Researcher: The target is a TnsA endonuclease C-terminal domain-containing protein from Bacillales: MGAHAFQNINPQQIEDLVFSLLQRLLEKDESIREIANSFDKDTHMPLGSGITLFYHLLACKIIQIDMSIPLDIEQCVQIQSVNEDKLKQVKYG

The starting nanobody is: QLQLVESGGGLVQAGGSMRLSCAASRNINVWHVGWHRQAPGKQRELVAKIEGGETDYADSVKGRFTISRDNTKNTVYLQMNSLKVEDTAVYYCAARIPGRTDPYWGQGTQVTVSS

Here is the predicted structure of the unmutated complex.
């Protein structure tokens, strides 16, 4: 359901969504769930879009987190790295 | 909001050395960070930056200045060696989220190099 929300979105819209989510993850002192929920509301995306995009960024290694700690979306997350080359290419991918 | 506070500036003789520090109010380990300076009557100019683990320097300071960071202390440094009168300026710390152009700025710290 949430994965298909991005299939008909043009590359510029995808880029805007990715940068919006990344900015929220880096600036807000909130849980992943809270950030993703406000992202969905603010961007008018279907429920679950923000969390789906977050997992996609991890899976594509655009962002990295401490994998020695079990991921818990009810907690804050520290982004350990951002692959800027992949980030620049997100509008084609 | 991110707050940046510079320290370490002051008066130094030409040929001397000085280390500036920039303390951030939160973790900025993946942010783009840098130092800029503004001499009286001039535009603010880039001095040094770290982006994605790569450093870059203005030509006028290459070989003399070194930018570094300590992510455990949320602090960015500028080591300035072989200082010249022309290095006299207010030095500003900057931090920017990757992919954004608008940095957060510190208040600045004065560096005065006397001959």
């Amino acid at each position: 359901m949430g994965a298909h929300a991005f299939q008909n979105i043009n590359p510029q819209q995808i880029e805007d969504l990715v940068f919006s989510l990344l900015q929220r993850l880096l600036e807000k002192d909130e849980s992943i769930r809270e950030i993703a929920n406000s992202f969905d509301k603010d961007t008018h995306m279907p429920l679950g879009s923000g969390i789906t995009l977050f997992y996609h960024l991890l899976a594509c290694k655009i962002i990295q987190i401490d994998m020695s700690i079990p991921l818990d979306i009810e907690q804050c997350v520290q982004i350990q790295s951002v692959n800027e080359d992949k980030l620049k290419q997100v509008k084609y991918g | 909001q991110l707050q940046l506070v510079e320290s370490g500036g002051g008066l130094v003789q030409a040929g001397g050395s000085m280390r500036l520090s920039c303390a951030a109010s939160r973790n900025i380990n993946v942010w783009h960070v840098g130092w800029h300076r503004q001499a009286p009557g001039k535009q603010r100019e880039l001095v040094a930056k770290i982006e994605g683990g790569e450093t870059d320097y203005a030509d006028s300071v290459k070989g003399r200045f070194t930018i570094s960071r300590d992510n455990t202390k949320n602090t960015v440094y500028l080591q300035m060696n072989s200082l010249k009168v022309e290095d006299t300026a207010v030095y500003y710390c900057a931090a920017r989220i990757p992919g954004r152009t608008d940095p957060y700025w510190g208040q600045g710290t004065q560096v005065t190099v006397s001959s």

Where do they meet?

Modeller: The site spans the target's helix from Glu15 to Glu27, the loop after it, and the stretch from Cys76 to Leu87. The binder engages it through CDR1 and CDR3. Numbering is sequential along each chain, with no antibody scheme. All structures and binding outcomes here are computed predictions, not measurements.

Researcher: Binder Asn29 grazes target Ile79 and Gln80, while binder Ile97 rests against target Gln23 and Glu27. What do N29I and I97P do?

Modeller: The design is predicted to bind worse, so the start remains the running best. No reliable pose emerges to show which change is responsible.

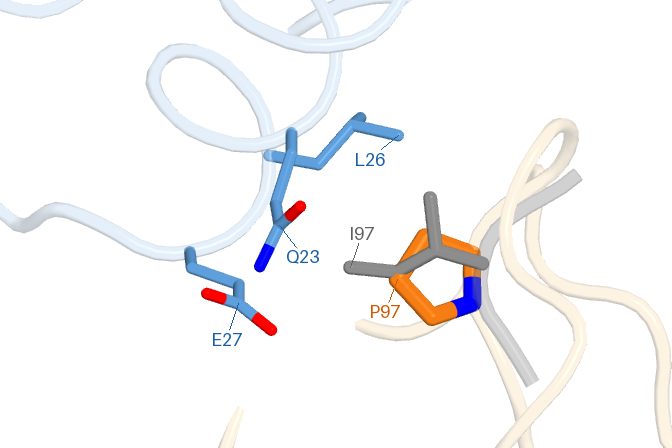
I97P overlaid on the earlier pose near target Gln23, Leu26 and Glu27, with the old side chain gray, the new orange and the target blue. Only one of the repeated predictions is pictured each time, with dashes for its possible hydrogen bonds; the text counts only contacts that most of the models share.

Researcher: What about N29I with N27D and G53D? Binder Asn27 brushes target Gln78, and Gly53 in CDR2 has no steady contact.

Modeller: These changes are predicted to improve binding and are carried forward. Binder Asp27 packs against target Gln78, binder Ile29 against target Gln78 and Gln80, and binder Val30 gains target Ile79. A closer fit along this loop probably helps, though no single change can be credited.

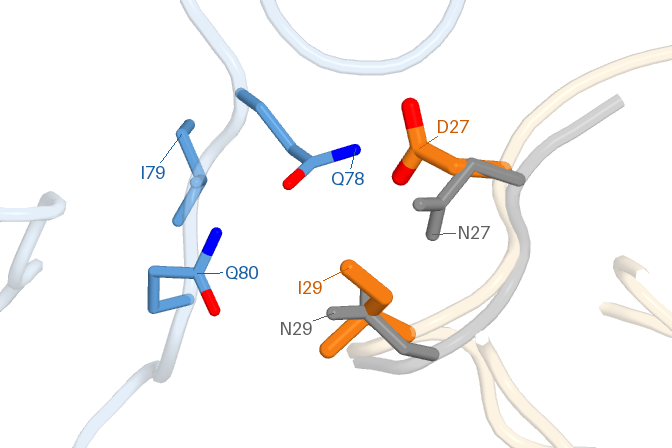
N29I and N27D beside target Gln78, Ile79 and Gln80.

Researcher: And V30I, W31E and I97V? Binder Val30 sits among target Leu26, Ile79, Ser81 and Val82. Binder Trp31 and Ile97 both touch target Leu26 and Glu27, and Ile97 also reaches target Gln23.

Modeller: That design is predicted to bind far more weakly and cannot be placed with confidence. One plausible cause is trading tryptophan's broad ring for a negative charge beside the target's Glu27.

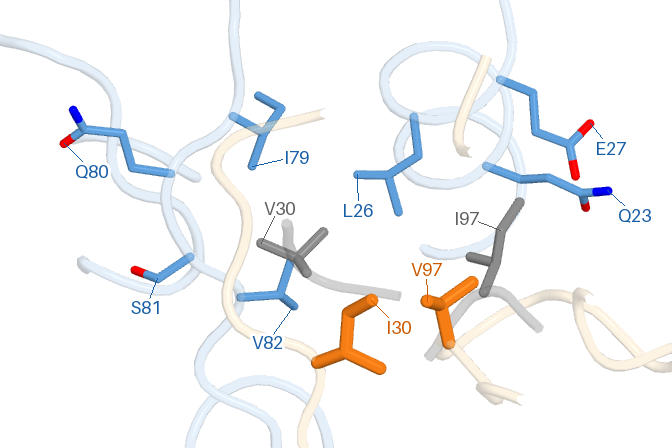
V30I and I97V with target residues including Gln23, Leu26, Ile79 and Val82.

Researcher: Binder Ile28 has no steady target contact. What does I28L do alone?

Modeller: It is predicted to boost binding and joins the running best. The leucine makes no steady contact either, but binder Arg26 shifts its hydrogen bonds from the backbone of target Leu26 and Glu27 to that of Leu25 and Val77, and leans on target Asp29. Binder Ile97 loses target Glu27. The change may act by reshaping CDR1 and seating the arginine better.

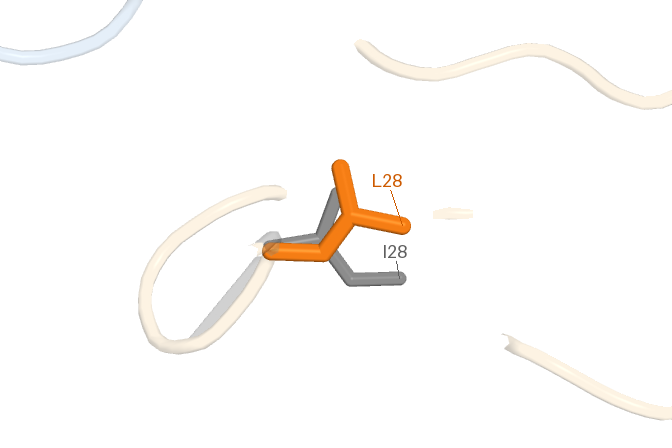
I28L, with no target residue close enough to draw.

Researcher: How about I29S and G99I? Binder Ile29 lies on target Gln78 and Gln80, and binder Gly99 skims target Phe19 and Glu84.

Modeller: The pair is predicted to impair binding greatly, leaving no dependable pose. Serine offers less packing surface, and isoleucine may crowd or stiffen a turn that suits glycine.

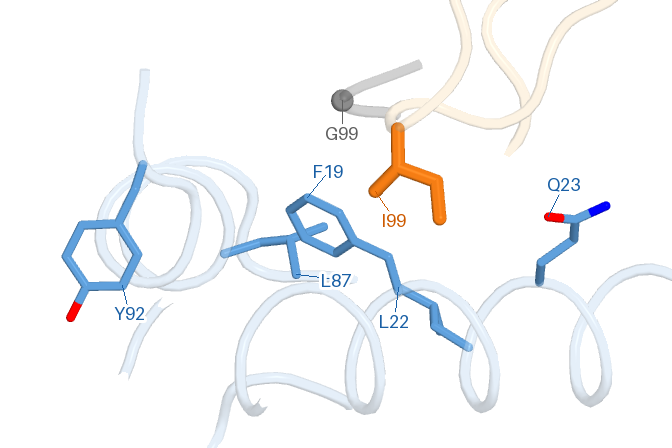
G99I among target Phe19, Leu22, Gln23, Leu87 and Tyr92.

Researcher: Suppose D27N and I29N restore the binder's asparagines, replacing the aspartate on target Gln78 and the isoleucine on Gln78 and Gln80.

Modeller: Then the design is predicted to bind worse. Binder Asn29 hydrogen-bonds to the backbone of target Ile79, but binder Asn27 hardly reaches target Gln78. Binder Arg26 exchanges its bonds to target Leu25 and Val77 for one to Glu27. The new bonds apparently do not repay those losses.

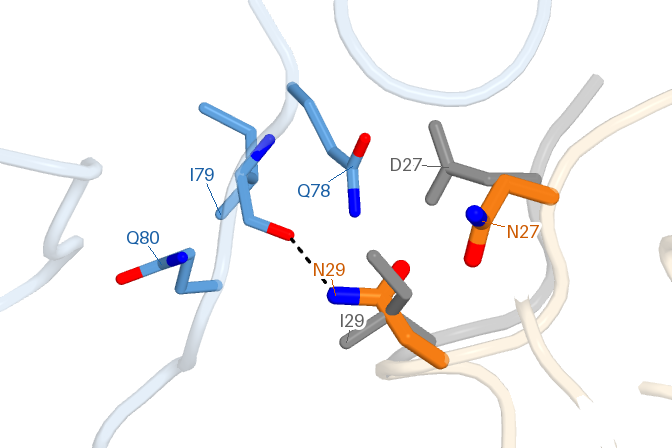
I29N and D27N beside target Gln78, Ile79 and Gln80.

Researcher: Binder Trp31 covers target Leu26 and Glu27, and binder Tyr104 hydrogen-bonds to target Gln23 and Glu27. What happens with W31Y and Y104P?

Modeller: They are predicted to diminish binding sharply, and the pose is uncertain. The smaller ring may cover less surface, while proline cannot reproduce tyrosine's side-chain hydrogen bonds.

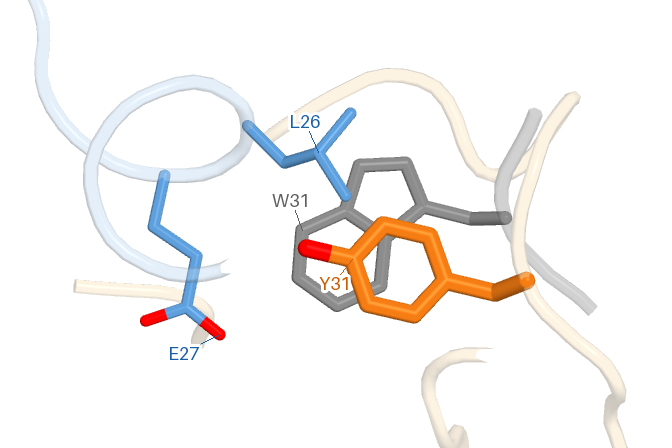
W31Y next to target Leu26 and Glu27.

Researcher: And D27E with Y104M, changing the aspartate against target Gln78 and that same tyrosine?

Modeller: This design is predicted to bind much worse. Without a trustworthy pose I can only suggest that methionine is a poor polar partner for target Glu27, or that the longer acid fits badly.

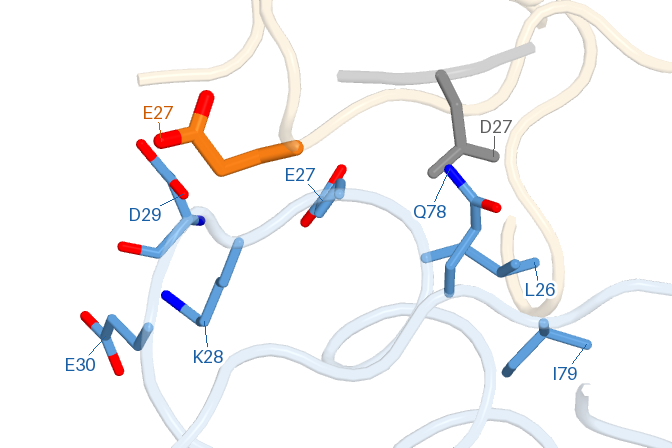
D27E overlaid on the earlier pose, near target Leu26 through Glu30, Gln78 and Ile79.

Researcher: What about W31H and G99E? They replace the ring on target Leu26 and Glu27 and the glycine near target Phe19 and Glu84.

Modeller: Binding is predicted to be far weaker, with no settled pose. Histidine supplies less nonpolar surface, and the new glutamate could repel target Glu84.

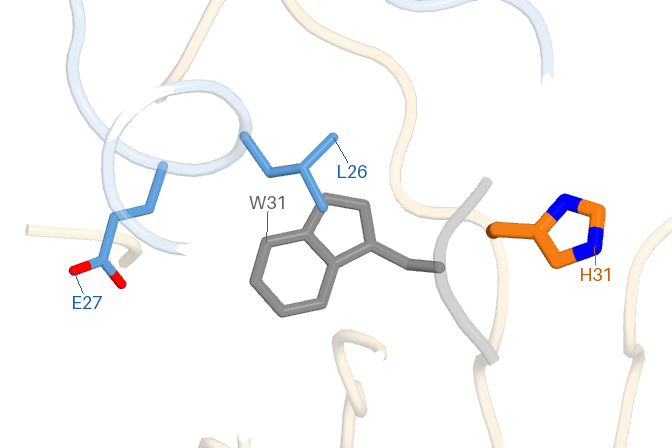
W31H overlaid on the earlier pose, beside target Leu26 and Glu27.

Researcher: Take I29G, G99L and R100S. Binder Ile29 contacts target Gln78 and Gln80, while binder Arg100 rests on target Phe19, which the glycine just brushes.

Modeller: Together they are predicted to impair binding severely. No clear pose results, but removing two packing side chains and enlarging the glycine could each contribute.

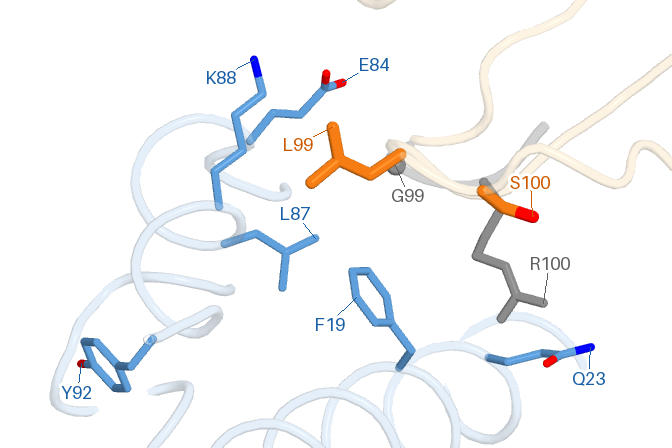
G99L and R100S with target residues including Phe19, Gln23, Glu84 and Leu87.

Researcher: And G99L with R26H and D27L? Binder Arg26 bonds to the backbone of target Leu25, Lys28 and Val77, and binder Asp27 touches target Gln78.

Modeller: The design is predicted to bind far worse, and its placement is unreliable. Histidine is probably too short to bridge those backbone groups, although the other changes may matter too.

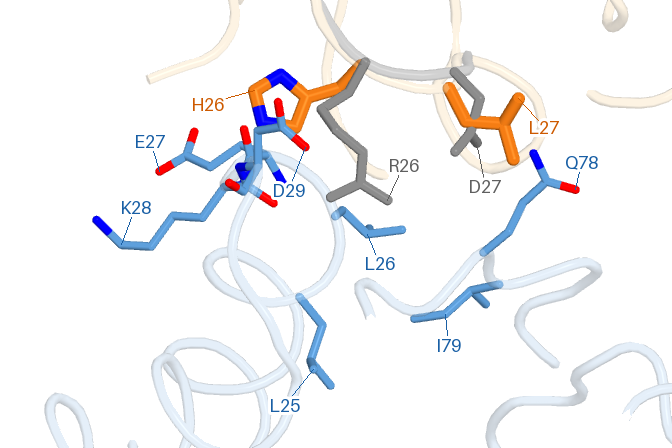
R26H and D27L overlaid on the earlier pose, near target Leu25 through Asp29, Gln78 and Ile79.

Researcher: What if D27N and I29N come with D53G? Binder Asp27 and Ile29 lie along the target's Gln78 loop, whereas binder Asp53 has no steady contact.

Modeller: That combination is predicted to bind more weakly. Binder Asn29 bonds to the backbone of target Gln80, but binder Asn27 loses contact. Binder Arg26 gains a backbone bond to target Glu27 and a salt bridge to target Asp29, yet again releases target Leu25 and Val77. Bridging those two stretches seems the more valuable arrangement.

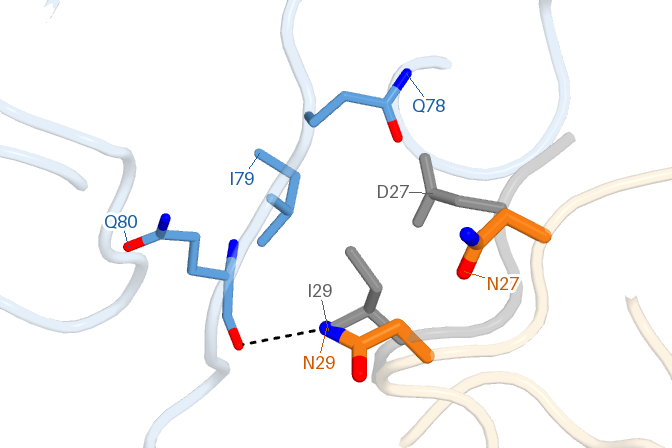
I29N and D27N with target Gln78, Ile79 and Gln80.

Researcher: How do I97P and Y104R fare? Binder Ile97 now touches target Gln23 and Leu26, and binder Tyr104 bonds to target Gln23 and Glu27.

Modeller: The design is predicted to bind more tightly and becomes the running best. Binder Arg104 forms a salt bridge with target Glu27, which binder Leu2 now also touches, while the proline keeps only target Gln23. Charge pairing is a likely explanation, though neither change is isolated.

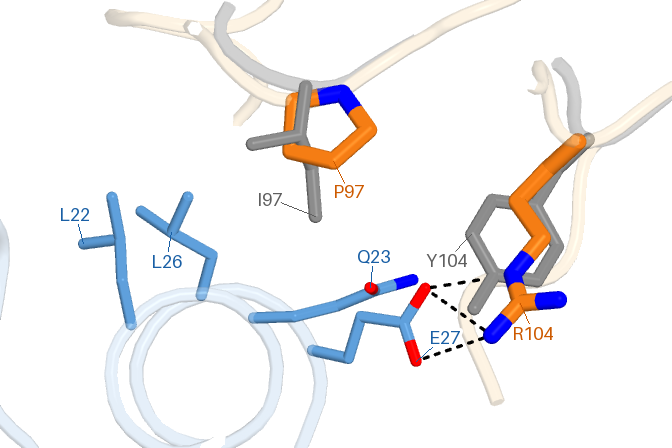
I97P and Y104R near target Leu22, Gln23, Leu26 and Glu27.

Researcher: What about R26Y alone? Besides its backbone bonds, that arginine lies against target Glu27 and Asp29.

Modeller: It is predicted to diminish binding greatly, with no convincing pose. Tyrosine presumably cannot replace arginine's flexible reach, positive charge and multiple hydrogen-bond donors.

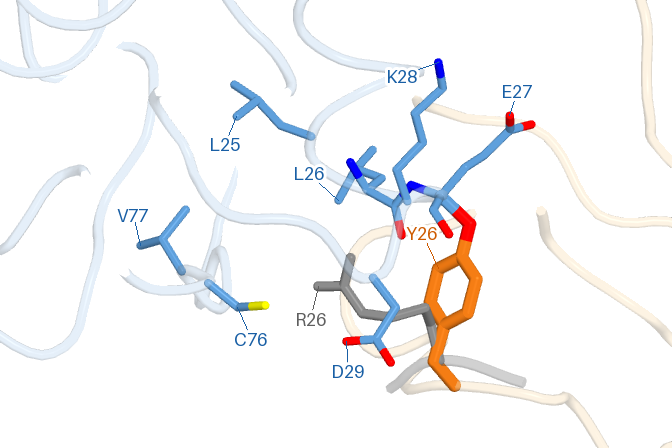
R26Y beside target Leu25 through Asp29, Cys76 and Val77.

Researcher: Neither Glu54 nor Thr101 of the binder steadily contacts the target. What do E54S and T101E do?

Modeller: They are predicted to improve binding, and both are kept. Neither new residue makes steady contact, but binder Arg100 gains a salt bridge to target Asp16, and the backbone of binder Leu2 bonds to target Glu27. Binder Pro97 leaves target Gln23. The effect looks indirect, and the contacts do not reveal which change drives it.

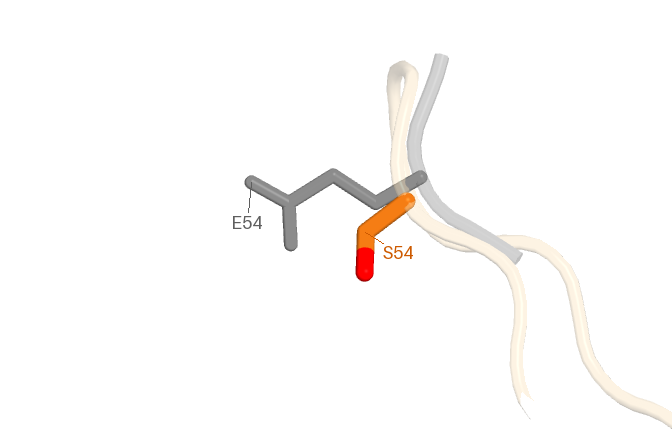
E54S, with no target residue close enough to draw.

Researcher: And R26V with I29K, replacing the arginine bonded to target Leu25, Lys28 and Val77 and the isoleucine on target Gln78 and Gln80?

Modeller: This design is predicted to bind much more weakly. The valine touches only target Glu27, and the lysine scarcely meets target Gln80. Binder His32 gains packing against target Glu84, but the bonds just gained by binder Leu2 and Arg100 disappear. Losing both the backbone bridge and the loop packing probably explains it.

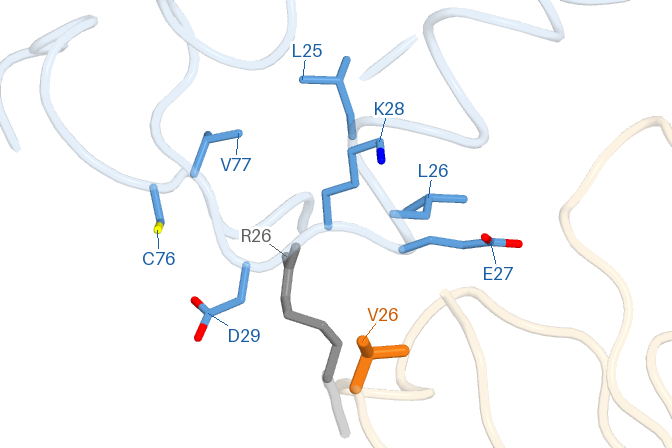
R26V near target Leu25 through Asp29, Cys76 and Val77.

Researcher: What about D27N and R104Y? Binder Asp27 now only grazes target Gln78 and Ile79, and binder Arg104 pairs with target Glu27.

Modeller: They are predicted to impair binding heavily, and no pose is secure. The lost salt bridge may contribute, but both residues occur in earlier designs that dock, so context probably matters.

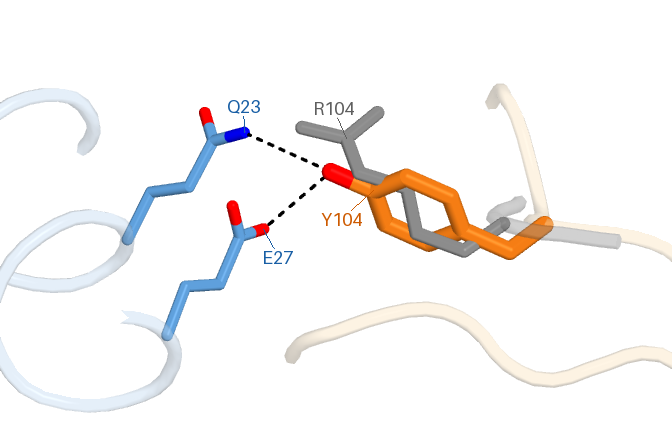
R104Y beside target Gln23 and Glu27.

Researcher: Which design is best overall?

Modeller: The one carrying N27D, I28L, N29I, G53D, E54S, I97P, T101E and Y104R. It has a confidently modelled interface and is predicted to bind far better than the start: QLQLVESGGGLVQAGGSMRLSCAASRDLIVWHVGWHRQAPGKQRELVAKIEGDSTDYADSVKGRFTISRDNTKNTVYLQMNSLKVEDTAVYYCAARPPGREDPRWGQGTQVTVSS

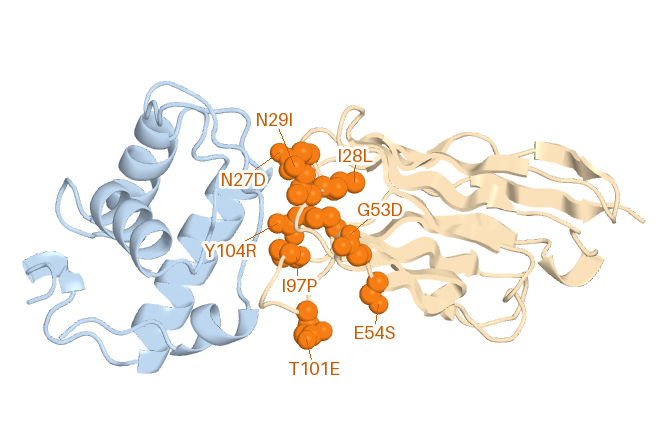
The final complex, with the target pale blue, the binder pale orange and side chains that differ from the start as orange spheres.

Researcher: What does this target want from a binder?

Modeller: The predictions favor arginine at binder position 26, bridging the backbone of target Leu25, Lys28 and Val77, with leucine at binder position 28 apparently helping to place it. They favor nonpolar packing from binder Ile29, Val30 and Trp31 across target Leu26 and the Gln78 to Val82 loop. Positive side chains suit the acidic helix, with binder Arg100 meeting target Glu15 and Asp16, and binder Arg104 meeting target Glu27. Binder His32, Pro98 and the Gly99 backbone engage target Glu84.

The predictions argue against replacing binder Arg26. They also disfavor small or polar residues at binder position 29, smaller ones at 31, a large side chain at 99 and loss of the polar partner at 104, although those lessons come from combined changes and are less certain.